# Antibody design against a Streptomyces helicase associated domain-containing protein

Target sequence: MRGAEAFTRGLAALAQYIKRERTVVPRQHTEQITVDGQDHDVRPGVWVSNQKNRRDKLNEQQLAQLAALGLDWA

Starting antibody Fv, numbered sequentially along each chain: VH: EVQLVESGGGLVQPGGSLRLSCAASGFTLTNYSIHWVRQAPGKGLEWVAYIYELFGFEYYADSVKGRFTISADTSKNTAYLQMNSLRAEDTAVYYCARVDIAFDSSGRSSKYFAYWGQGTLVTVSS VL: DIQMTQSPSSLSASVGDRVTITCRASQSIGNNLAWYQQKPGKAPKLLIYSASRLQSGVPSRFSGSRSGTDFTLTISSLQPEDFATYYCQQIGIFSATFGQGTKVEIK

Computed backbone of the complex, before any changes:
Amino acid sequence: MRGAEAFTRGLAALAQYIKRERTVVPRQHTEQITVDGQDHDVRPGVWVSNQKNRRDKLNEQQLAQLAALGLDWA
Amino acid sequence: EVQLVESGGGLVQPGGSLRLSCAASGFTLTNYSIHWVRQAPGKGLEWVAYIYELFGFEYYADSVKGRFTISADTSKNTAYLQMNSLRAEDTAVYYCARVDIAFDSSGRSSKYFAYWGQGTLVTVSS
Amino acid sequence: DIQMTQSPSSLSASVGDRVTITCRASQSIGNNLAWYQQKPGKAPKLLIYSASRLQSGVPSRFSGSRSGTDFTLTISSLQPEDFATYYCQQIGIFSATFGQGTKVEIK
Repeated sequence: MRGAEAFTRGLAALAQYIKRERTVVPRQHTEQITVDGQDHDVRPGVWVSNQKNRRDKLNEQQLAQLAALGLDWA
Repeated sequence: EVQLVESGGGLVQPGGSLRLSCAASGFTLTNYSIHWVRQAPGKGLEWVAYIYELFGFEYYADSVKGRFTISADTSKNTAYLQMNSLRAEDTAVYYCARVDIAFDSSGRSSKYFAYWGQGTLVTVSS
Repeated sequence: DIQMTQSPSSLSASVGDRVTITCRASQSIGNNLAWYQQKPGKAPKLLIYSASRLQSGVPSRFSGSRSGTDFTLTISSLQPEDFATYYCQQIGIFSATFGQGTKVEIK
């Protein structure tokens, strides 16, 4: 539950950046996203690195969502 | 069972408008990339547009930008293609398709259309 | 956008022949390529995904391979039911692209 919310925020921030900029997010970049009417600051580049380090903890849907945004772990 | 069903095709005059529907069942449409692909009579497959509702992605082929709008109604599990300013060259069978993703042993992904609708014919003629 | 150049545009072959269709990507796409078969009046049917992986229910006479940006679909022994048009295709983040298609006719 809490982990799913954190994943959703990271994913939303990455998707918003890619939609706007159409390029790889810089690690230092902070993206503001709004989820359920609340604003959050996310560093999608840092978040991506964290997902790469925990690939074995991600389910098939999460992997597919990240792959749809262009992430590969190889 | 995953299914996609297109509807809304028909005969329309040049400059006219038409809205196609792609009704999805057996999966939640918002979680998948849904594409429109068309095929003019006797011609090859041409990608038209896609929506990935979860991410708010909407992308179009250059040949249709500014004239076509893709959308979805998540409560009806249905995607739509609004076609405006239609031209004779838009005459085609229009398919919708769902993207699936596979991963190899190294973790690289590939994307493909495993599920297609039956197609709906759009004829643009004077 | 990535361009997919498919060849030949058509071919004629006899039952039992080995048939080879090629597709070249304009830039590196790894194994992100699929092959489809389409018969008249029908939607395309997935044959091969990830360049070389056979879709469930597809006969083993179909195979795919990659060398760099060059991709090959092979039918090892052509059957009468293989009369169809074949397409290669890739899907990126912002668009998708099909090859021009190859019509396979049986002599």

All structures and effects on binding here are a model's predictions, not measurements.

## CDR-H2 and the target's helices

The first step puts glutamate in place of heavy-chain Leu54, and the predicted verdict is a weaker binder. Leucine rests against the target's Gln65, whereas glutamate forms a hydrogen bond with it. That bond may not repay the cost of drawing a charged group out of water and giving up a nonpolar contact. Leu54 stays.

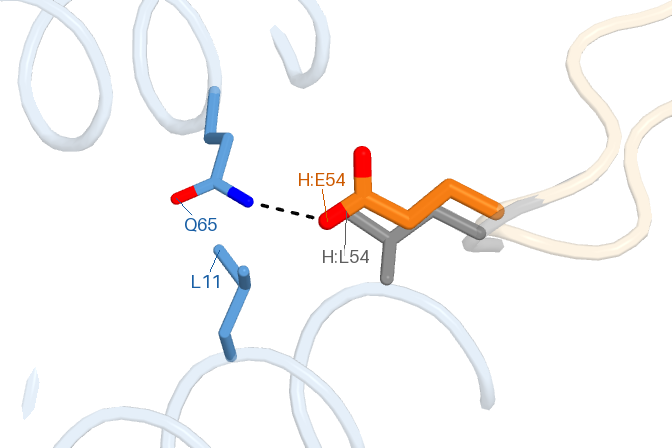
Glutamate in place of heavy-chain Leu54 near target Leu11 and Gln65, with the old side chain gray, the new one orange and the target's residues blue. Dashes in these pictures mark polar contacts in a single prediction; the text goes by what most predictions agree on, which may be fewer bonds.

With lysine in place of heavy-chain Tyr59, predicted binding goes down. The tyrosine only grazes the target's Lys19 and Arg22, and lysine brings its own positive charge near Arg22. Repulsion is the likely cause, despite a new backbone hydrogen bond between heavy-chain Gly107 and target Trp73. The change is dropped.

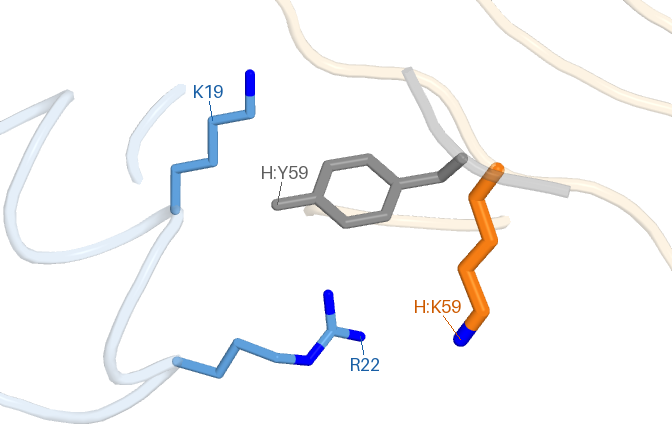
Lysine in place of heavy-chain Tyr59, with target Lys19 and Arg22.

In silico, valine in place of heavy-chain Phe57 lowers affinity sharply relative to the best design so far, still the starting antibody. The phenyl ring spans target Ala15, Lys19 and Leu69, while valine reaches only Lys19. Heavy-chain Phe103 gains contact with target Ala64, but the shorter side chain probably leaves a hydrophobic patch uncovered. Phe57 is retained.

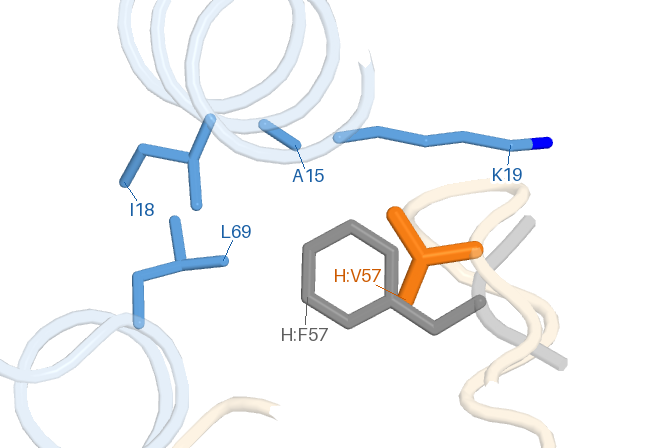
Valine in place of heavy-chain Phe57, with target Ala15, Ile18, Lys19 and Leu69.

## The tip of CDR-H3

When it comes to histidine in place of heavy-chain Ser106, predicted binding stays about where it was. Both residues merely brush target Arg55, Trp73 and Ala74, so the ring seems to find nothing to settle against. Heavy-chain Arg108 adds some packing against target Asp72, to no evident benefit. The change is not kept.

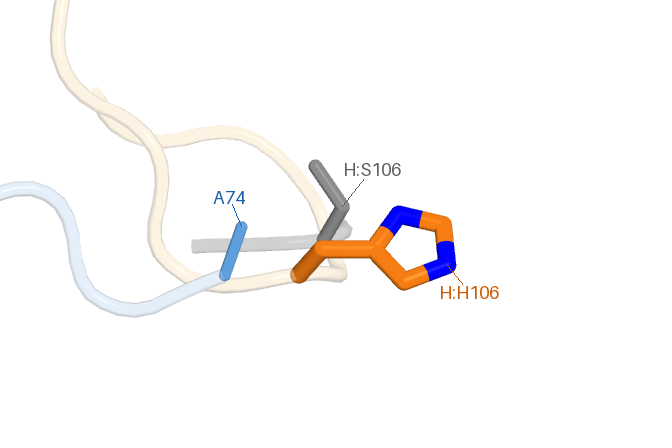
Histidine in place of heavy-chain Ser106, with target Ala74.

For leucine in place of heavy-chain Gly107, computed affinity is higher than in the best design so far. Glycine has no side chain and only skims target Arg55 and Trp73. Leucine lies against both and also reaches target Leu63, while heavy-chain Phe103 picks up target Ala64. Covering this largely nonpolar surface plausibly explains the gain, and Leu107 is carried forward.

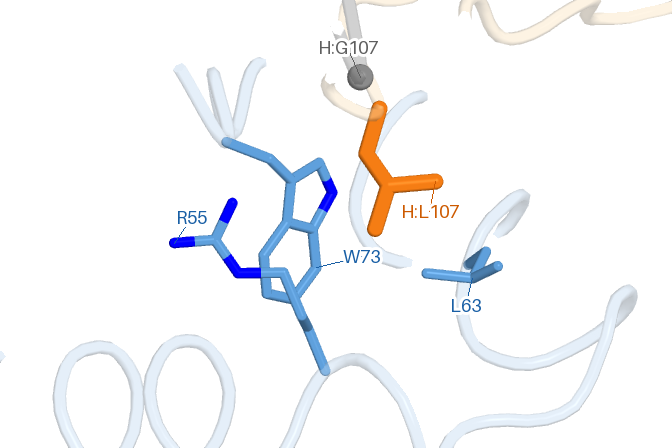
Leucine in place of heavy-chain Gly107, with target Arg55, Leu63 and Trp73.

## Along the helix from target Glu60 to Leu69

Three heavy-chain changes come together in the next step: isoleucine in place of Phe55, asparagine in place of Ile101 and arginine in place of Phe103. The combination pushes predicted binding upward. Phe55 covers target Leu11, Ala15, Gln65 and Leu69, of which isoleucine keeps only Gln65. Ile101 meets target Ala64, Ala67 and Ala68, and asparagine keeps only Ala64. Arg103 preserves the phenylalanine's contact with target Leu63, trades Ala64 and Ala67 for Ala74, and forms a salt bridge with Glu60.

The neighbors adjust too. Heavy-chain Tyr52, Leu54 and Phe57 gain target Gln65, Gln61 and Ile18, respectively, while heavy-chain Leu107 loses target Leu63 and heavy-chain Arg108 loses target Ala74. The salt bridge and the resettling of CDR-H2 could both help, but no single change can be given the credit. All three are carried forward.

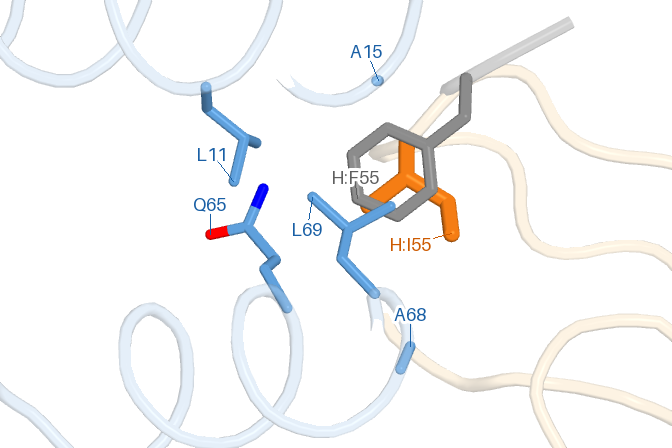
Isoleucine in place of heavy-chain Phe55, with target Leu11, Ala15, Gln65, Ala68 and Leu69.

The predicted verdict on leucine in place of heavy-chain Asn101 is a much weaker binder. Leucine keeps the contact with target Ala64 and adds Ala67, so the contacts do not explain the loss. A hydrophobic side chain beside alanines looks sensible, but touching more of the target does not guarantee a better fit. Asn101 stays.

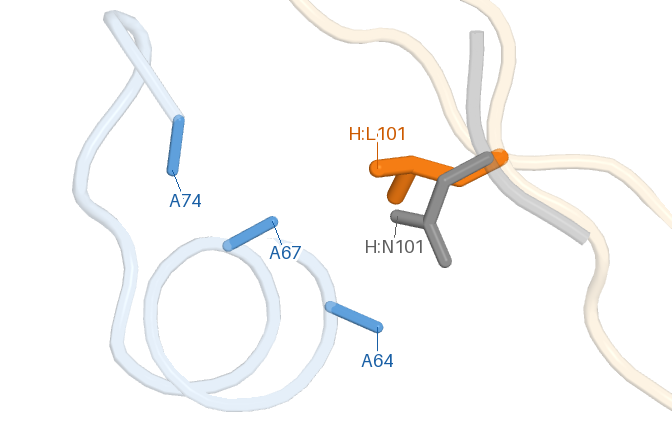
Leucine in place of heavy-chain Asn101, with target Ala64, Ala67 and Ala74.

With arginine in place of heavy-chain Lys111, predicted binding goes up. Lysine donates a hydrogen bond to the backbone of target Ala67, whereas arginine lies against Ala67 and Ala68. Elsewhere, heavy-chain Leu54 gains a backbone hydrogen bond to target Gln65, and heavy-chain Ser109 nestles against target Asp72. The broad, flat guanidinium group may cover the small alanines better while keeping the charge. Arg111 joins the best design so far.

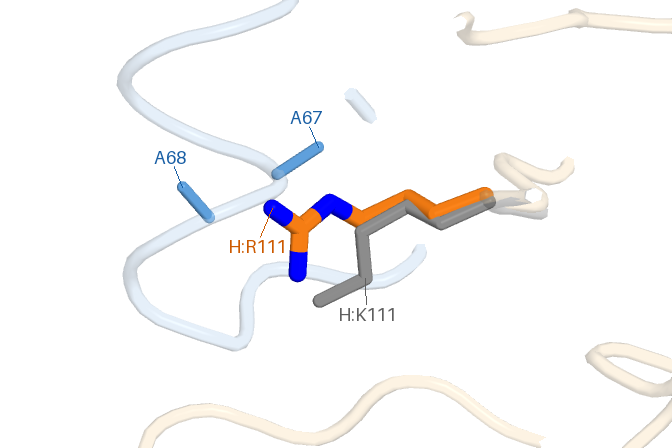
Arginine in place of heavy-chain Lys111, with target Ala67 and Ala68.

## CDR-L3 beside target Ile18 and Arg22

Modelled affinity declines steeply with alanine in place of light-chain Phe94. The ring sits against target Ile18 and Arg22, and alanine makes no lasting contact. Heavy-chain Gly56 and Glu58 gain a backbone hydrogen bond and a salt bridge, respectively, to target Lys19. However, heavy-chain Leu54 loses its bond to target Gln65, and heavy-chain Ser109 loses its packing against target Asp72 and Ala74. The ring probably helps seat the whole antibody, and it is retained.

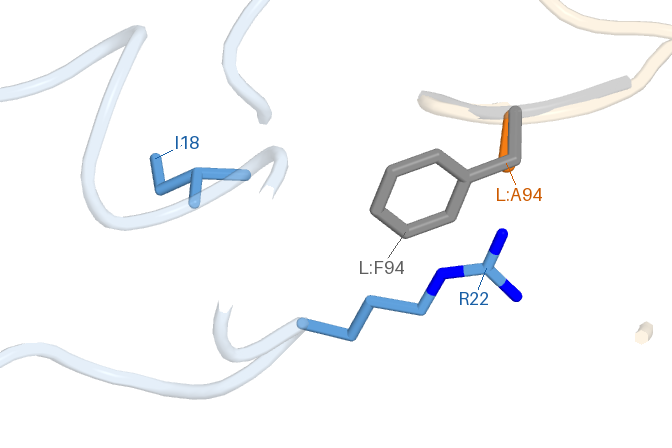
Alanine in place of light-chain Phe94, with target Ile18 and Arg22.

## The rim and the target's C-terminal loop

As for arginine in place of heavy-chain Ser106, predicted binding holds roughly steady. Neither residue engages the target consistently, and heavy-chain Ser109 loses its packing against target Asp72 without apparent cost. Together with the histidine result, this suggests an exposed, tolerant position. Ser106 stays.

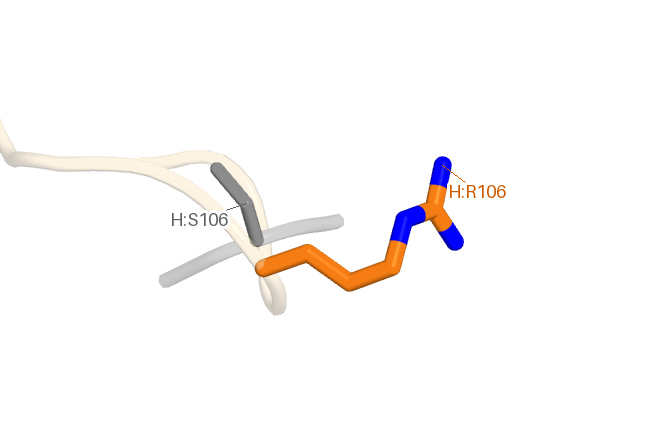
Arginine in place of heavy-chain Ser106, with no target residue close enough to be drawn.

With glycine in place of heavy-chain Leu107, computed affinity is similar to that of the best design so far. Leucine now leans only on target Arg55, and glycine just grazes target Asp72 and Trp73. Heavy-chain Arg103 ends up near the similarly charged target Arg55, and heavy-chain Ser109 loses its packing against target Ala74.

This reverses an earlier favorable change with little effect. Leucine may matter less now that it no longer reaches target Leu63 or Trp73, so a residue's value appears to depend on its neighbors. Leu107 remains.

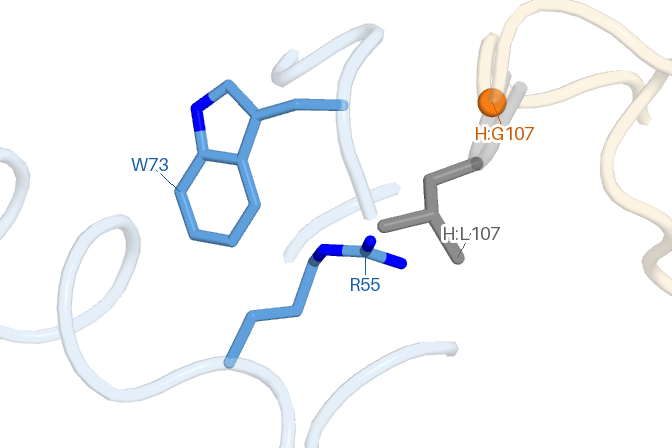
Glycine in place of heavy-chain Leu107, with target Arg55 and Trp73.

Arginine in place of heavy-chain Glu53, in CDR-H2, leaves predicted binding essentially unmoved. Neither side chain holds a contact with the target, which probably explains why reversing the charge matters so little. Heavy-chain Arg103 again sits near target Arg55 without an evident penalty. The change is not kept.

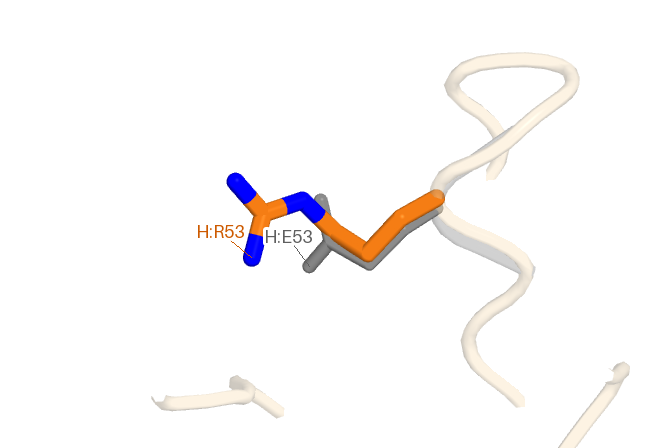
Arginine in place of heavy-chain Glu53, with no target residue close enough to be drawn.

For tyrosine in place of heavy-chain Ser109, the predicted verdict is a severely impaired binder. Serine fits against target Asp72 and Ala74, with a backbone-to-backbone hydrogen bond to Asp72 and another bond to the backbone of Ala74. Tyrosine keeps the packing and the Asp72 bond and reaches target Ala67, but gives up the Ala74 bond. Heavy-chain Leu54 also loses its bond to target Gln65. The ring may be too bulky for a site suited to a small polar residue, and Ser109 stays.

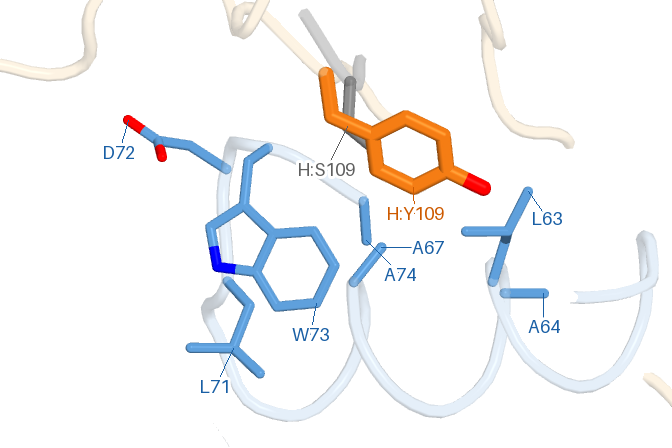
Tyrosine in place of heavy-chain Ser109, with target residues including Ala67, Asp72, Trp73 and Ala74.

## Heavy-chain position 103 and the wider interface

With tyrosine in place of heavy-chain Asn31, lysine in place of heavy-chain Arg103 and threonine in place of light-chain Ile93, predicted binding falls a long way. Tyr31 makes firm contact with target Gln61, which asparagine only brushes. Lys103 gives up target Glu60, Leu63 and Ala74 and lies against the positively charged target Arg55. Thr93 keeps target Leu69 but swaps packing against Gly70 for a hydrogen bond to its backbone.

Heavy-chain Gly56 and Glu58 gain bonds to target Lys19, while heavy-chain Tyr52 and Leu54 lose interactions with target Gln65, and heavy-chain Ser109 loses packing against target Asp72. Trading a salt bridge for repulsion could contribute, but the three effects cannot be separated. None of the changes is kept.

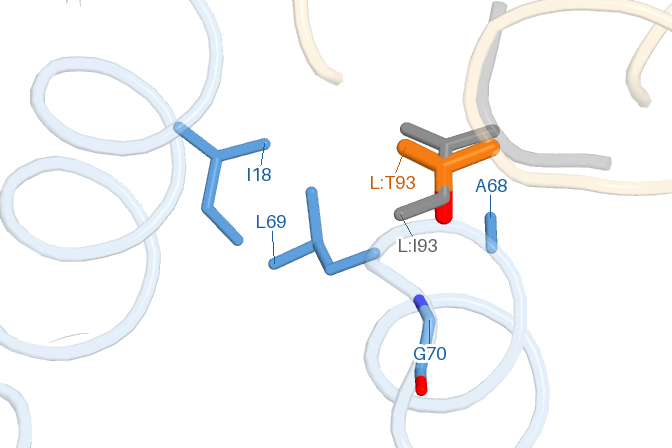
Threonine in place of light-chain Ile93, with target Ile18, Ala68, Leu69 and Gly70.

In silico, a heavy chain with serine in place of Tyr59, asparagine in place of Arg103 and glycine in place of Arg108 binds about as well as the best design so far. Ser59 loses the tyrosine's faint contact with target Lys19 and Arg22. The salt bridges from Arg103 to target Glu60 and from Arg108 to target Asp72 both disappear, as does the contact between position 103 and target Leu63.

Instead, Asn103 sits against target Arg55 and Ala74, hydrogen bonding to Arg55 and to the backbone of Trp73 and Ala74. Heavy-chain Glu58 forms a salt bridge with target Lys19, which light-chain Phe94 now also touches. These gains may offset the losses, suggesting that the two original salt bridges are replaceable. The changes are not carried forward.

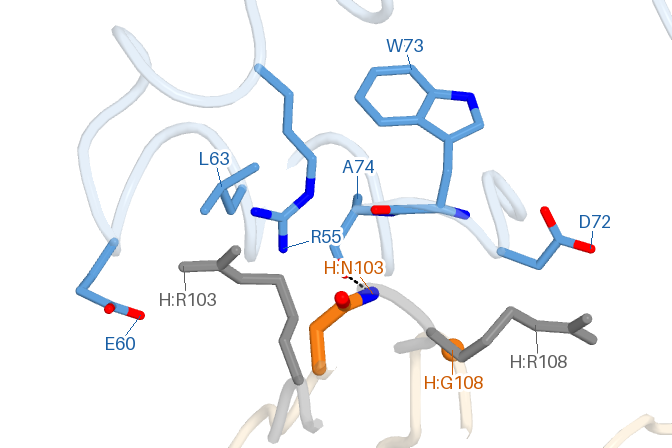
Asparagine in place of heavy-chain Arg103 and glycine in place of heavy-chain Arg108, with target Arg55, Glu60, Leu63, Asp72, Trp73 and Ala74.

## The whole interface

The best design overall carries heavy-chain Ile55, Asn101, Arg103, Leu107 and Arg111, with the light chain unchanged. It is predicted to bind far better than the starting antibody, and its interface is modelled with confidence.

Final sequence: VH: EVQLVESGGGLVQPGGSLRLSCAASGFTLTNYSIHWVRQAPGKGLEWVAYIYELIGFEYYADSVKGRFTISADTSKNTAYLQMNSLRAEDTAVYYCARVDNARDSSLRSSRYFAYWGQGTLVTVSS VL: DIQMTQSPSSLSASVGDRVTITCRASQSIGNNLAWYQQKPGKAPKLLIYSASRLQSGVPSRFSGSRSGTDFTLTISSLQPEDFATYYCQQIGIFSATFGQGTKVEIK

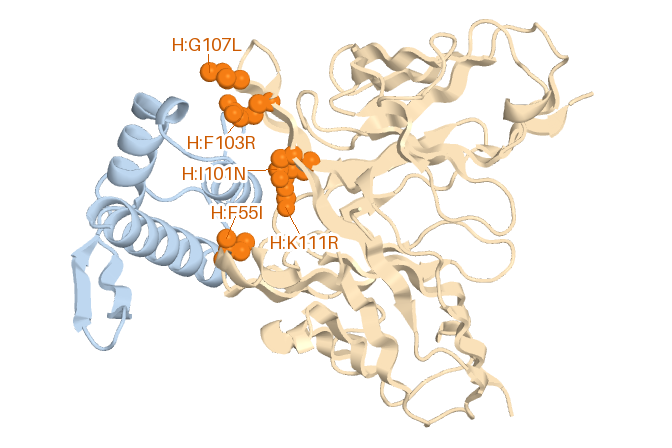
The whole final complex, with the target pale blue, the antibody pale orange and the side chains that differ from the start shown as orange spheres.

## What this target wants from a binder

The predictions favor large aromatic side chains at heavy-chain 57, over target Ala15, Ile18, Lys19 and Leu69, and at light-chain 94, against target Ile18 and Arg22. Along the target's Glu60 to Leu69 helix, they favor leucine over glutamate at heavy-chain 54, asparagine over leucine at 101 and arginine over lysine at 111.

At the target's C-terminal loop, they favor a small hydrogen-bonding residue at heavy-chain 109. Heavy-chain 103 appears to suit a polar partner for the target, either arginine reaching Glu60 or asparagine bonding to Arg55 and the loop backbone, though both were tested only alongside other changes. Leucine at heavy-chain 107 helps in one setting and is dispensable in another, while heavy-chain 53 and 106 tolerate the changes tried.

The predictions argue against shrinking either key aromatic, adding bulk at heavy-chain 109 or placing a positive charge at heavy-chain 59 beside target Arg22.